# Substitutions in a nanobody against a YgjP-like metallopeptidase

The starting design is a 116-residue nanobody (VHH) modelled against the helices and adjoining loops of a bacterial YgjP-like metallopeptidase domain-containing protein. Every structure and every effect on binding described here comes from computation, not from experiment.

Target sequence: MSEVNSKNRFKQRVHEWAEKLDVQVVWLGVRPMKNKWASCSTEGHLNFNTELLDMDEPVWDYVIVHELLHFSVPNHGKLWKSLMRAHLGEYEACEKELRQKVQNKI

Starting design: QLQLVESGGGLVQAGGSLRLSCTASGSARRMGWFRQGPGKEREFVAYITVKTGSAYYADSVKGRFTISRDNAKNTLYLQMNSLKSEDTAVYYCAASEGGIFSGLVWGKGTRVTVSS

Co-folded model of the target and the binder:
Amino acid sequence: MSEVNSKNRFKQRVHEWAEKLDVQVVWLGVRPMKNKWASCSTEGHLNFNTELLDMDEPVWDYVIVHELLHFSVPNHGKLWKSLMRAHLGEYEACEKELRQKVQNKI
Amino acid sequence: QLQLVESGGGLVQAGGSLRLSCTASGSARRMGWFRQGPGKEREFVAYITVKTGSAYYADSVKGRFTISRDNAKNTLYLQMNSLKSEDTAVYYCAASEGGIFSGLVWGKGTRVTVSS
């Protein structure tokens, strides 16, 4: 029951970001994933790891914006970082936290 | 066919202000400004989503520049305050209907020179 409520809140947050950025999400899934937090296709199909549901909204925002920027097709690393900071501000702590959690599982 | 025309560039002293304008001849979902300084790569400055008016800025201009749009005139603005010599560049208006920074249409640019 709390997972269903968190899943709905997470999906709502994805749609809030997508509307704010005017990005079309073709399909959205939240499911167990190994060794990754999210995935996206160039066709707009997004999947997010259910493990994110236990995390705070800043971590959600980091992963969501990271994946929504993939709709723009990968660009130069400098432009990507500039856009991440433009949307999230200082995001590097969230990035480090998520990398460490993947390492601890492997 | 979407066309973009910039204006408002010029010579200004450090600490001064300029306002750039960009008039569009069609519809876009996102509009923004990029700039290219001498010998440098073109870099992102700011953008706004047309539908929601959400604005986003590169770190180097945050707090000094303000992007805005007049929907009735289909005109994008960049208010540039507290200008620095590092802001010297050709400023390009850009717009897209697709994904963020995908399929961009560019203006010809307007030159900004900041003297110390």
């Amino acid at each position: 029951m709390s997972e269903v409520n968190s899943k709905n809140r997470f999906k709502q947050r994805v749609h809030e970001w997508a509307e704010k950025l005017d990005v079309q999400v073709v399909w959205l899934g939240v499911r167990p994933m190994k060794n990754k937090w999210a995935s996206c296709s160039t066709e707009g199909h997004l999947n997010f790891n259910t493990e994110l549901l236990d995390m705070d909204e800043p971590v959600w925002d980091y992963v969501i914006v990271h994946e929504l920027l993939h709709f723009s097709v990968p660009n130069h690393g400098k432009l990507w970082k500039s856009l991440m900071r433009a949307h999230l501000g200082e995001y590097e702590a969230c990035e480090k936290e998520l990398r460490q959690k993947v390492q601890n599982k492997i | 066919q979407l066309q973009l025309v910039e204006s408002g560039g010029g010579l200004v002293q450090a600490g001064g202000s300029l306002r750039l304008s960009c008039t569009a001849s069609g519809s876009a979902r996102r509009m923004g400004w990029f700039r290219q300084g001498p010998g440098k790569e073109r870099e992102f400055v700011a953008y706004i989503t047309v539908k929601t008016g959400s604005a986003y800025y590169a770190d180097s201009v945050k707090g000094r520049f303000t992007i805005s749009r007049d929907n009735a005139k289909n005109t994008l603005y960049l208010q540039m305050n507290s200008l620095k010599s590092e802001d010297t560049a050709v400023y390009y208006c850009a717009a897209s209907e697709g994904g963020i920074f995908s399929g961009l249409v560019w203006g010809k640019g307007t030159r900004v020179t900041v003297s110390s």

Residues are numbered sequentially along each chain, not by an antibody scheme. The binder's Phe44, Tyr47, Tyr56 and Phe101 together cover a helical patch formed by target Leu83, Ala86 and His87, while its Asp59 and Lys62 engage target Arg85. Binder Arg29, Arg30 and Thr52 make polar contacts along the target stretch from Lys20 to Asp22. Binder Ile100 rests on target Leu21 and hydrogen-bonds to Ser72.

## Round 1: S102H

Predicted affinity after S102H stands below that of the starting design, which remains the current lead. Ser102, in the binder's CDR3 loop, only grazes target Ser72. The histidine variant cannot be placed reliably on the target. Its ring may be hard to accommodate, but so slight an original contact explains little.

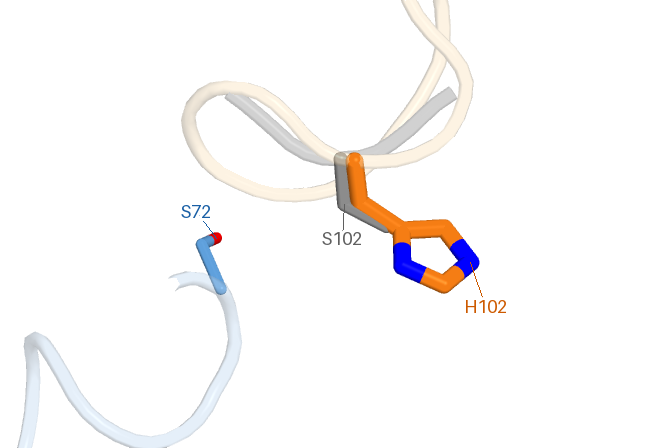
S102H beside target Ser72, with the old side chain in gray, the new one in orange and target residues in blue. These views use one predicted model apiece and draw its polar contacts as dashes; the discussion ignores those that don't recur across predictions.

## Round 2: T49W

Probably, T49W leaves the binder holding the target far less tightly than the current lead does. Thr49, at the start of CDR2, lightly touches target Lys20 and Leu21. With tryptophan there, no dependable binding mode emerges, which suggests that a light contact need not mean room for an indole ring.

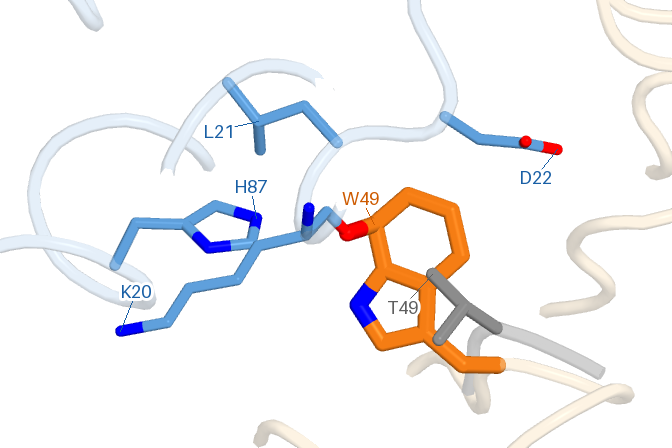
T49W with target Lys20, Leu21, Asp22 and His87.

## Round 3: I100H

With the current lead as the baseline, I100H lowers predicted affinity. Binder Ile100 lies against target Leu21, and its backbone hydrogen-bonds to Ser72. The variant's position on the target is uncertain. Histidine offers the same backbone groups, so the likelier cause is the exchange of a hydrophobic side chain, well matched to leucine, for a polar ring.

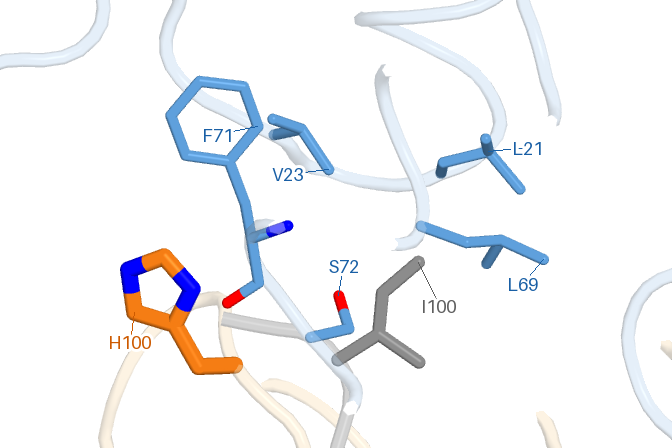
I100H among target Leu21, Val23, Leu69, Phe71 and Ser72.

## Round 4: T49A

Computed against the current lead, T49A is strongly negative for binding. Alanine lacks the methyl and hydroxyl groups that threonine holds near target Lys20 and Leu21, and the complex is no longer well defined. Since both shrinking and greatly enlarging this side chain are costly, it may fill a confined space or support the shape of CDR2.

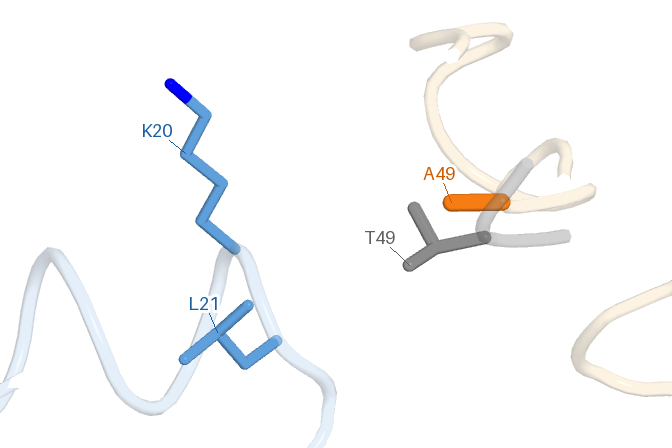
T49A next to target Lys20 and Leu21.

## Round 5: G99N

In terms of binding, G99N presumably makes the binder far superior to the current lead, and the variant takes its place. Gly99 in CDR3 merely brushes target Ser72. Asn99 packs against target Gln24 and hydrogen-bonds to the backbone of Gln24 and Glu43, a natural role for an amide that can both donate and accept.

The whole binder also shifts. Its Phe44 now meets target Ser82, Lys51 meets target Asp22, and Ile100 meets target Cys40. In exchange, binder Lys62 and Ile100 lose their hydrogen bonds to target Arg85 and Ser72, respectively, and Phe101 leaves target Leu83. The gain may therefore reflect the new seating as well as the amide itself.

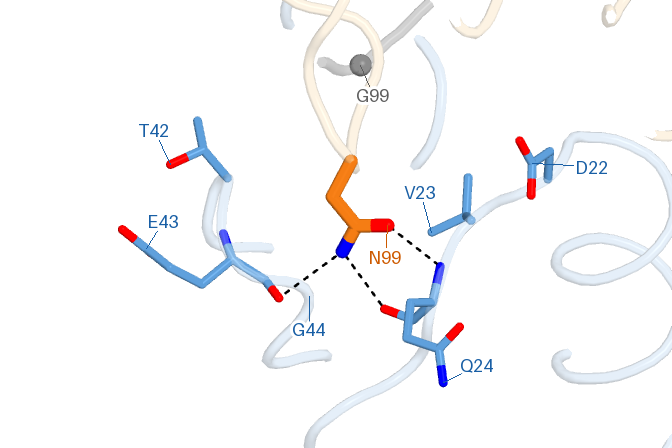
G99N near target Gln24, Glu43 and their neighbours, with the previous binder superimposed on the new pose.

## Round 6: R30Y

The complex bearing R30Y is likely tighter than that of the current lead, and the substitution is carried forward with G99N. In CDR1, Tyr30 hydrogen-bonds to the backbone of target Leu21 and Asp22, just as arginine does, so the role needs no positive charge.

The binder shifts again. Its Lys62 and Ile100 recover their hydrogen bonds, and Phe101 settles against target Leu79, while Phe44 leaves target Ser82 and Asn99 releases target Gln24. The less flexible tyrosine may hold the same backbone groups in a way that better suits the rest of the interface.

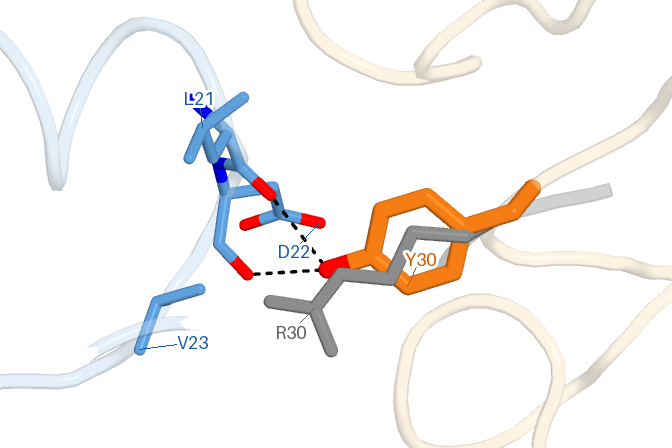
R30Y alongside target Leu21, Asp22 and Val23.

## Round 7: Y47F

Modelled affinity after Y47F stands far below that of the current lead. The binder's framework residue Tyr47 packs against target Leu83 and His87 and hydrogen-bonds to that histidine. Phenylalanine keeps the ring and lacks only the hydroxyl, yet gives no trustworthy placement. This points to the hydrogen bond as an important anchor.

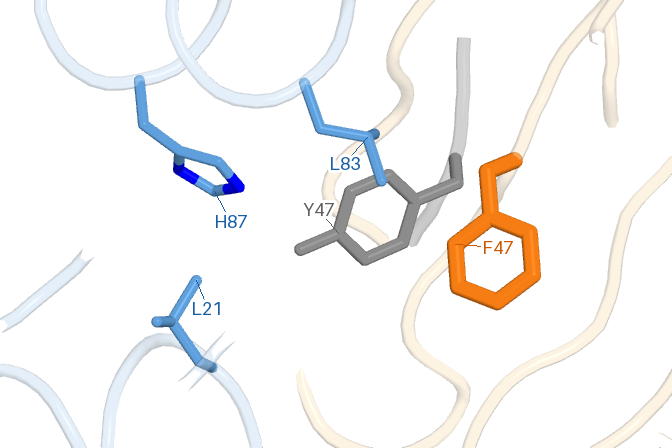
Y47F with target Leu21, Leu83 and His87.

## Round 8: T49Q

T49Q probably leaves the binder attached much less tightly than the current lead. Binder Thr49 now skims target Lys20, Leu21 and Asp22, whereas the glutamine variant has no clear docking position. Glutamine is also polar, but it is longer and does not branch near the backbone, so shape seems to matter more than retained polarity.

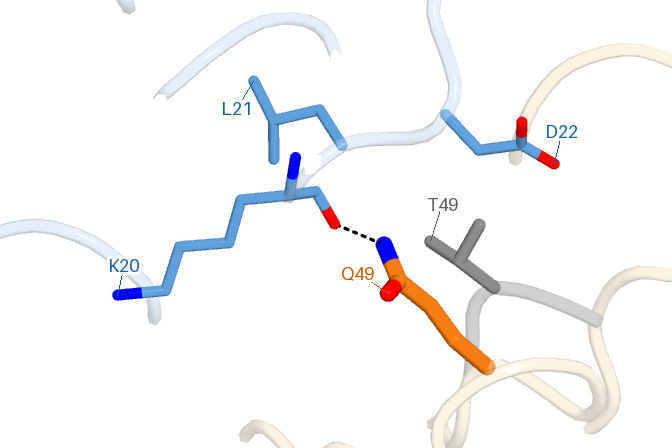
T49Q facing target Lys20, Leu21 and Asp22.

## Round 9: K51R

Relative to the current lead, K51R keeps expected affinity about at baseline, and lysine stays. Lys51 in CDR2 lies against target Asp22. Arginine preserves that contact and adds salt bridges to target Glu19 and Asp22. Such pairs can yield little at a protein surface, perhaps because the charges must give up water and mobility to meet.

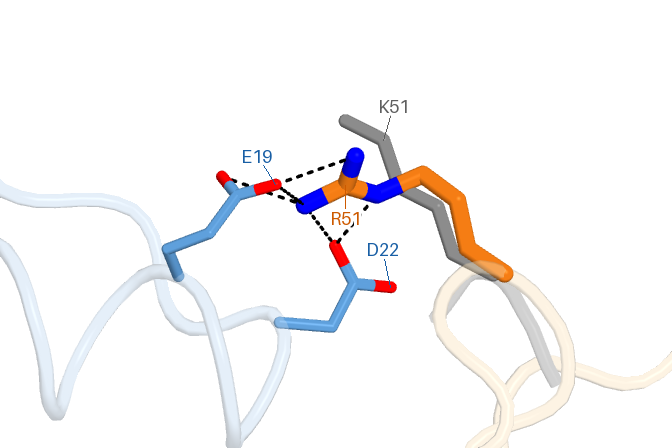
K51R beside target Glu19 and Asp22.

## Round 10: T52R

The computed outcome of T52R is essentially flat for binding, so the current lead is unchanged. Binder Thr52 hydrogen-bonds to the backbone of target Lys20. Arginine instead lies along target Glu19 and forms a salt bridge with it, apparently trading the short-range bond for an interaction of similar worth.

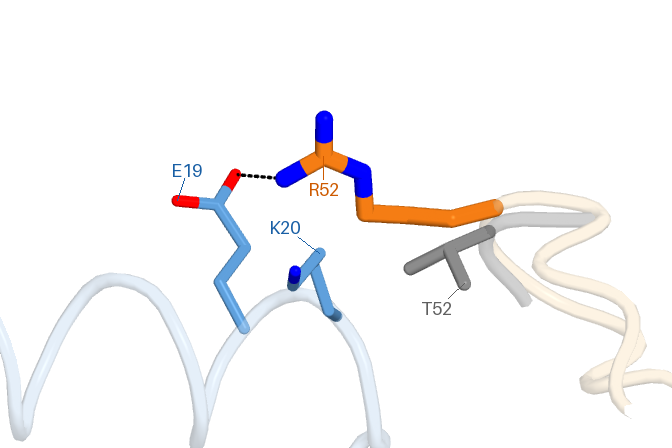
T52R near target Glu19 and Lys20.

## Round 11: Y56K

Y56K presumably makes the binder far inferior to the current lead at binding the target. Binder Tyr56 spans target Leu21, Ala86 and His87, linking separate helical parts of the site. No convincing complex is obtained with lysine. A thin, charged chain is plausibly a poor replacement for a broad ring on this largely nonpolar surface.

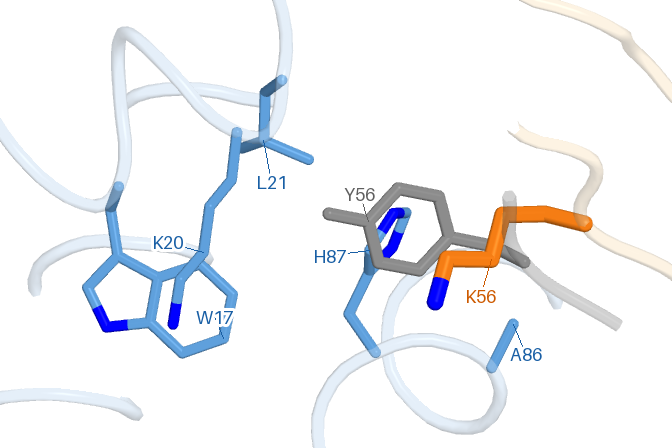
Y56K among target Trp17, Lys20, Leu21, Ala86 and His87.

## Round 12: T49V

The complex formed with T49V is likely tighter, and the substitution joins G99N and R30Y in the current lead. Where threonine only grazes target Lys20, Leu21 and Asp22, valine packs against Leu21. The two side chains have nearly the same size and branching, but valine carries a methyl in place of the hydroxyl. It seems to preserve the fit while offering leucine a more hydrophobic partner.

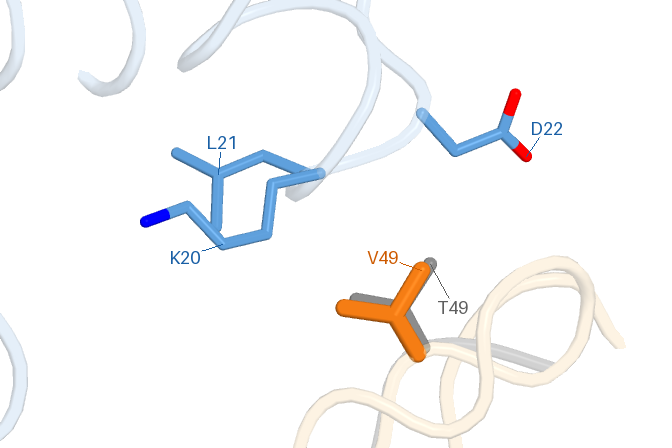
T49V with target Lys20, Leu21 and Asp22.

## Round 13: Y30W

Predicted affinity after Y30W falls below that of the current lead. Binder Tyr30 rests on target Asp22 and hydrogen-bonds to the backbone of Leu21 and Asp22. Tryptophan keeps the packing and the bond to Leu21 but loses the bond to Asp22, and binder Phe101 parts from target Leu79. An indole NH can only donate, and from a different position, so it may be unable to reproduce tyrosine's bonding.

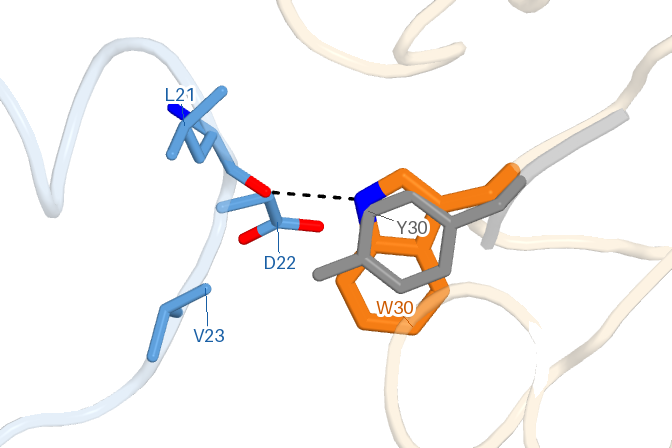
Y30W alongside target Leu21, Asp22 and Val23.

## Round 14: T52S

Probably, T52S leaves the binder holding the target about as tightly as the current lead, which keeps threonine. Both residues lie against target Lys20 and hydrogen-bond to its backbone. With serine, binder Val49 also reaches Lys20. The shared hydroxyl appears sufficient for the bond, and threonine's methyl dispensable.

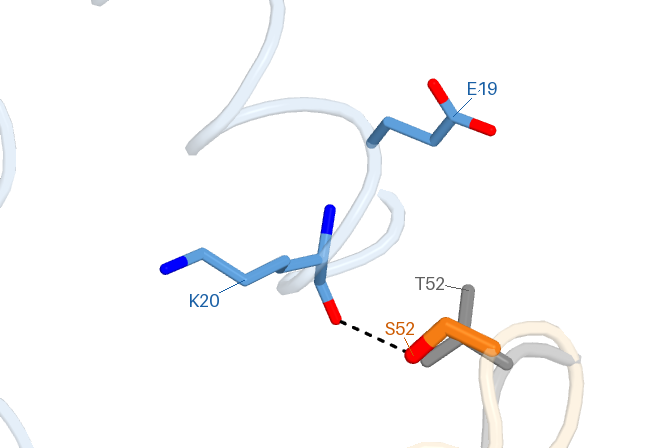
T52S next to target Glu19 and Lys20.

## Round 15: V49R

With the current lead as the baseline, V49R sharply lowers predicted affinity. Valine sits against target Leu21, while the arginine variant finds no well-defined position. A long, charged side chain probably suits neither the space available nor the hydrophobic neighbour, even with acidic target residues nearby.

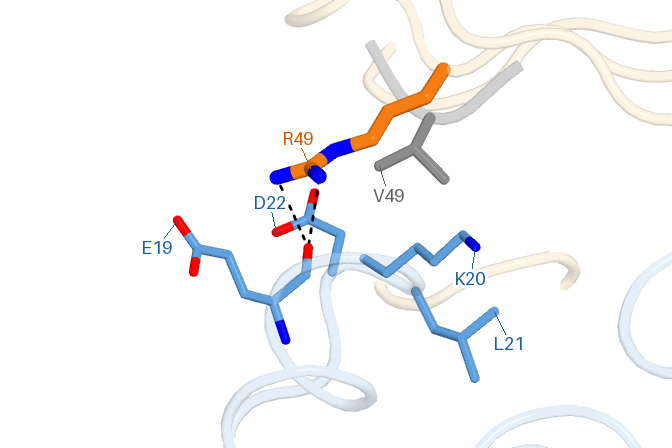
V49R among target Glu19, Lys20, Leu21 and Asp22.

## Round 16: K51R alongside Val49

Computed against the current lead, which now carries Val49, K51R is again roughly flat for binding and is not adopted. Arginine retains lysine's packing on target Asp22, forms salt bridges with Glu19 and Asp22, and hydrogen-bonds to the Glu19 backbone. Binder Ser54 also gains a bond to the backbone of target Lys20. The added polar contacts may do no more than repay the cost of displacing water.

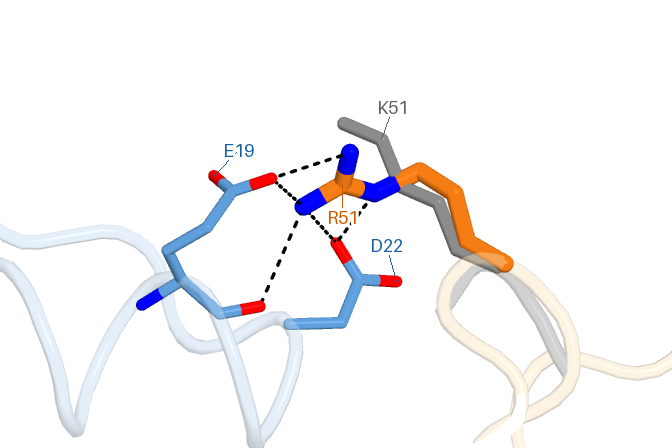
K51R with target Glu19 and Asp22.

## Round 17: Y47F alongside Val49

For binding, Y47F presumably leaves this design, too, far inferior to the current lead. Binder Tyr47 still rests on target Leu83 and His87 and hydrogen-bonds to the latter, and without its hydroxyl the placement again becomes unreliable. The same result in a second background supports the inference that the ring alone is insufficient.

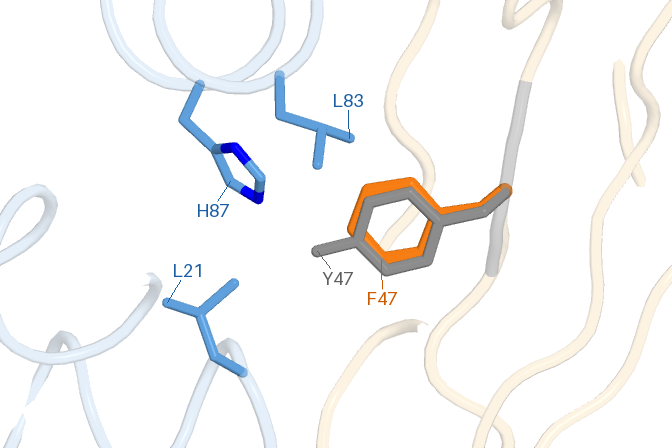
Y47F beside target Leu21, Leu83 and His87.

## Round 18: V49Y

The complex bearing V49Y is likely much looser than that of the current lead, so valine stays. Its compact contact with target Leu21 gives way to an arrangement too uncertain to interpret. Like tryptophan, tyrosine is probably too bulky here, whatever nonpolar surface it offers.

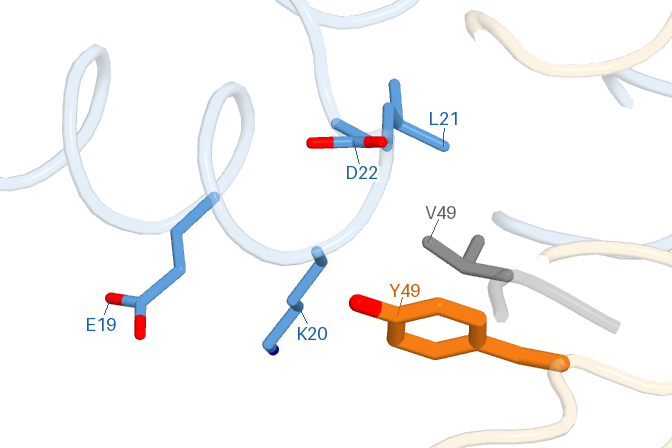
V49Y facing target Glu19, Lys20, Leu21 and Asp22.

## The design with R30Y, T49V and G99N

The best design in the series combines R30Y, T49V and G99N. It is predicted to bind far better than the starting design, and its interface is modelled with confidence.

Final design: QLQLVESGGGLVQAGGSLRLSCTASGSARYMGWFRQGPGKEREFVAYIVVKTGSAYYADSVKGRFTISRDNAKNTLYLQMNSLKSEDTAVYYCAASEGNIFSGLVWGKGTRVTVSS

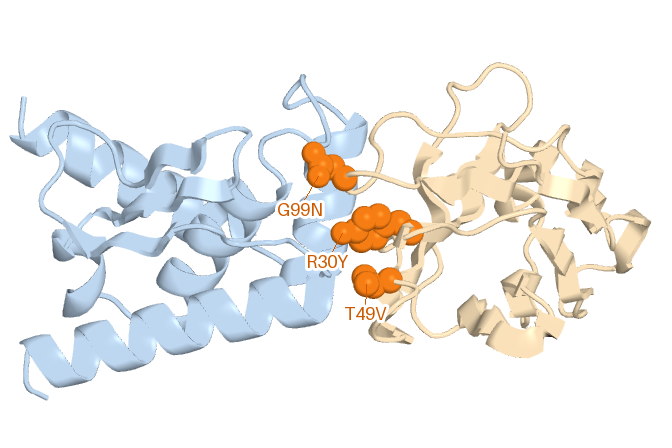
The whole final complex, with the target in pale blue, the binder in pale orange and the side chains of R30Y, T49V and G99N as orange spheres.

## What this target wants from a binder

The predictions favor aromatic cover over target Leu79, Leu83, Ala86 and His87, supplied by binder Phe44, Tyr47, Tyr56 and Phe101. Position 47 appears to need the tyrosine hydroxyl, and position 56 strongly prefers its ring to lysine. Binder Asp59 and Lys62 hold target Arg85 nearby, although neither they nor the phenylalanines are tested by substitution.

Around target Leu21 and Asp22, the models favor close fit and hydrogen bonds to backbone. Tyrosine outranks arginine and tryptophan at binder position 30. Position 49 calls for a small, branched side chain, with valine ahead of threonine, and with alanine, glutamine, arginine, tyrosine and tryptophan all to be avoided.

In CDR3, the predictions favor asparagine over glycine at 99, possibly through loop shape or seating, since its initial contacts are not evident in the final complex. They disfavor histidine in place of Ser102 or of Ile100, which ends up against target Leu69. Binder positions 51 and 52 are more tolerant, but extra salt bridges there bring no clear predicted gain.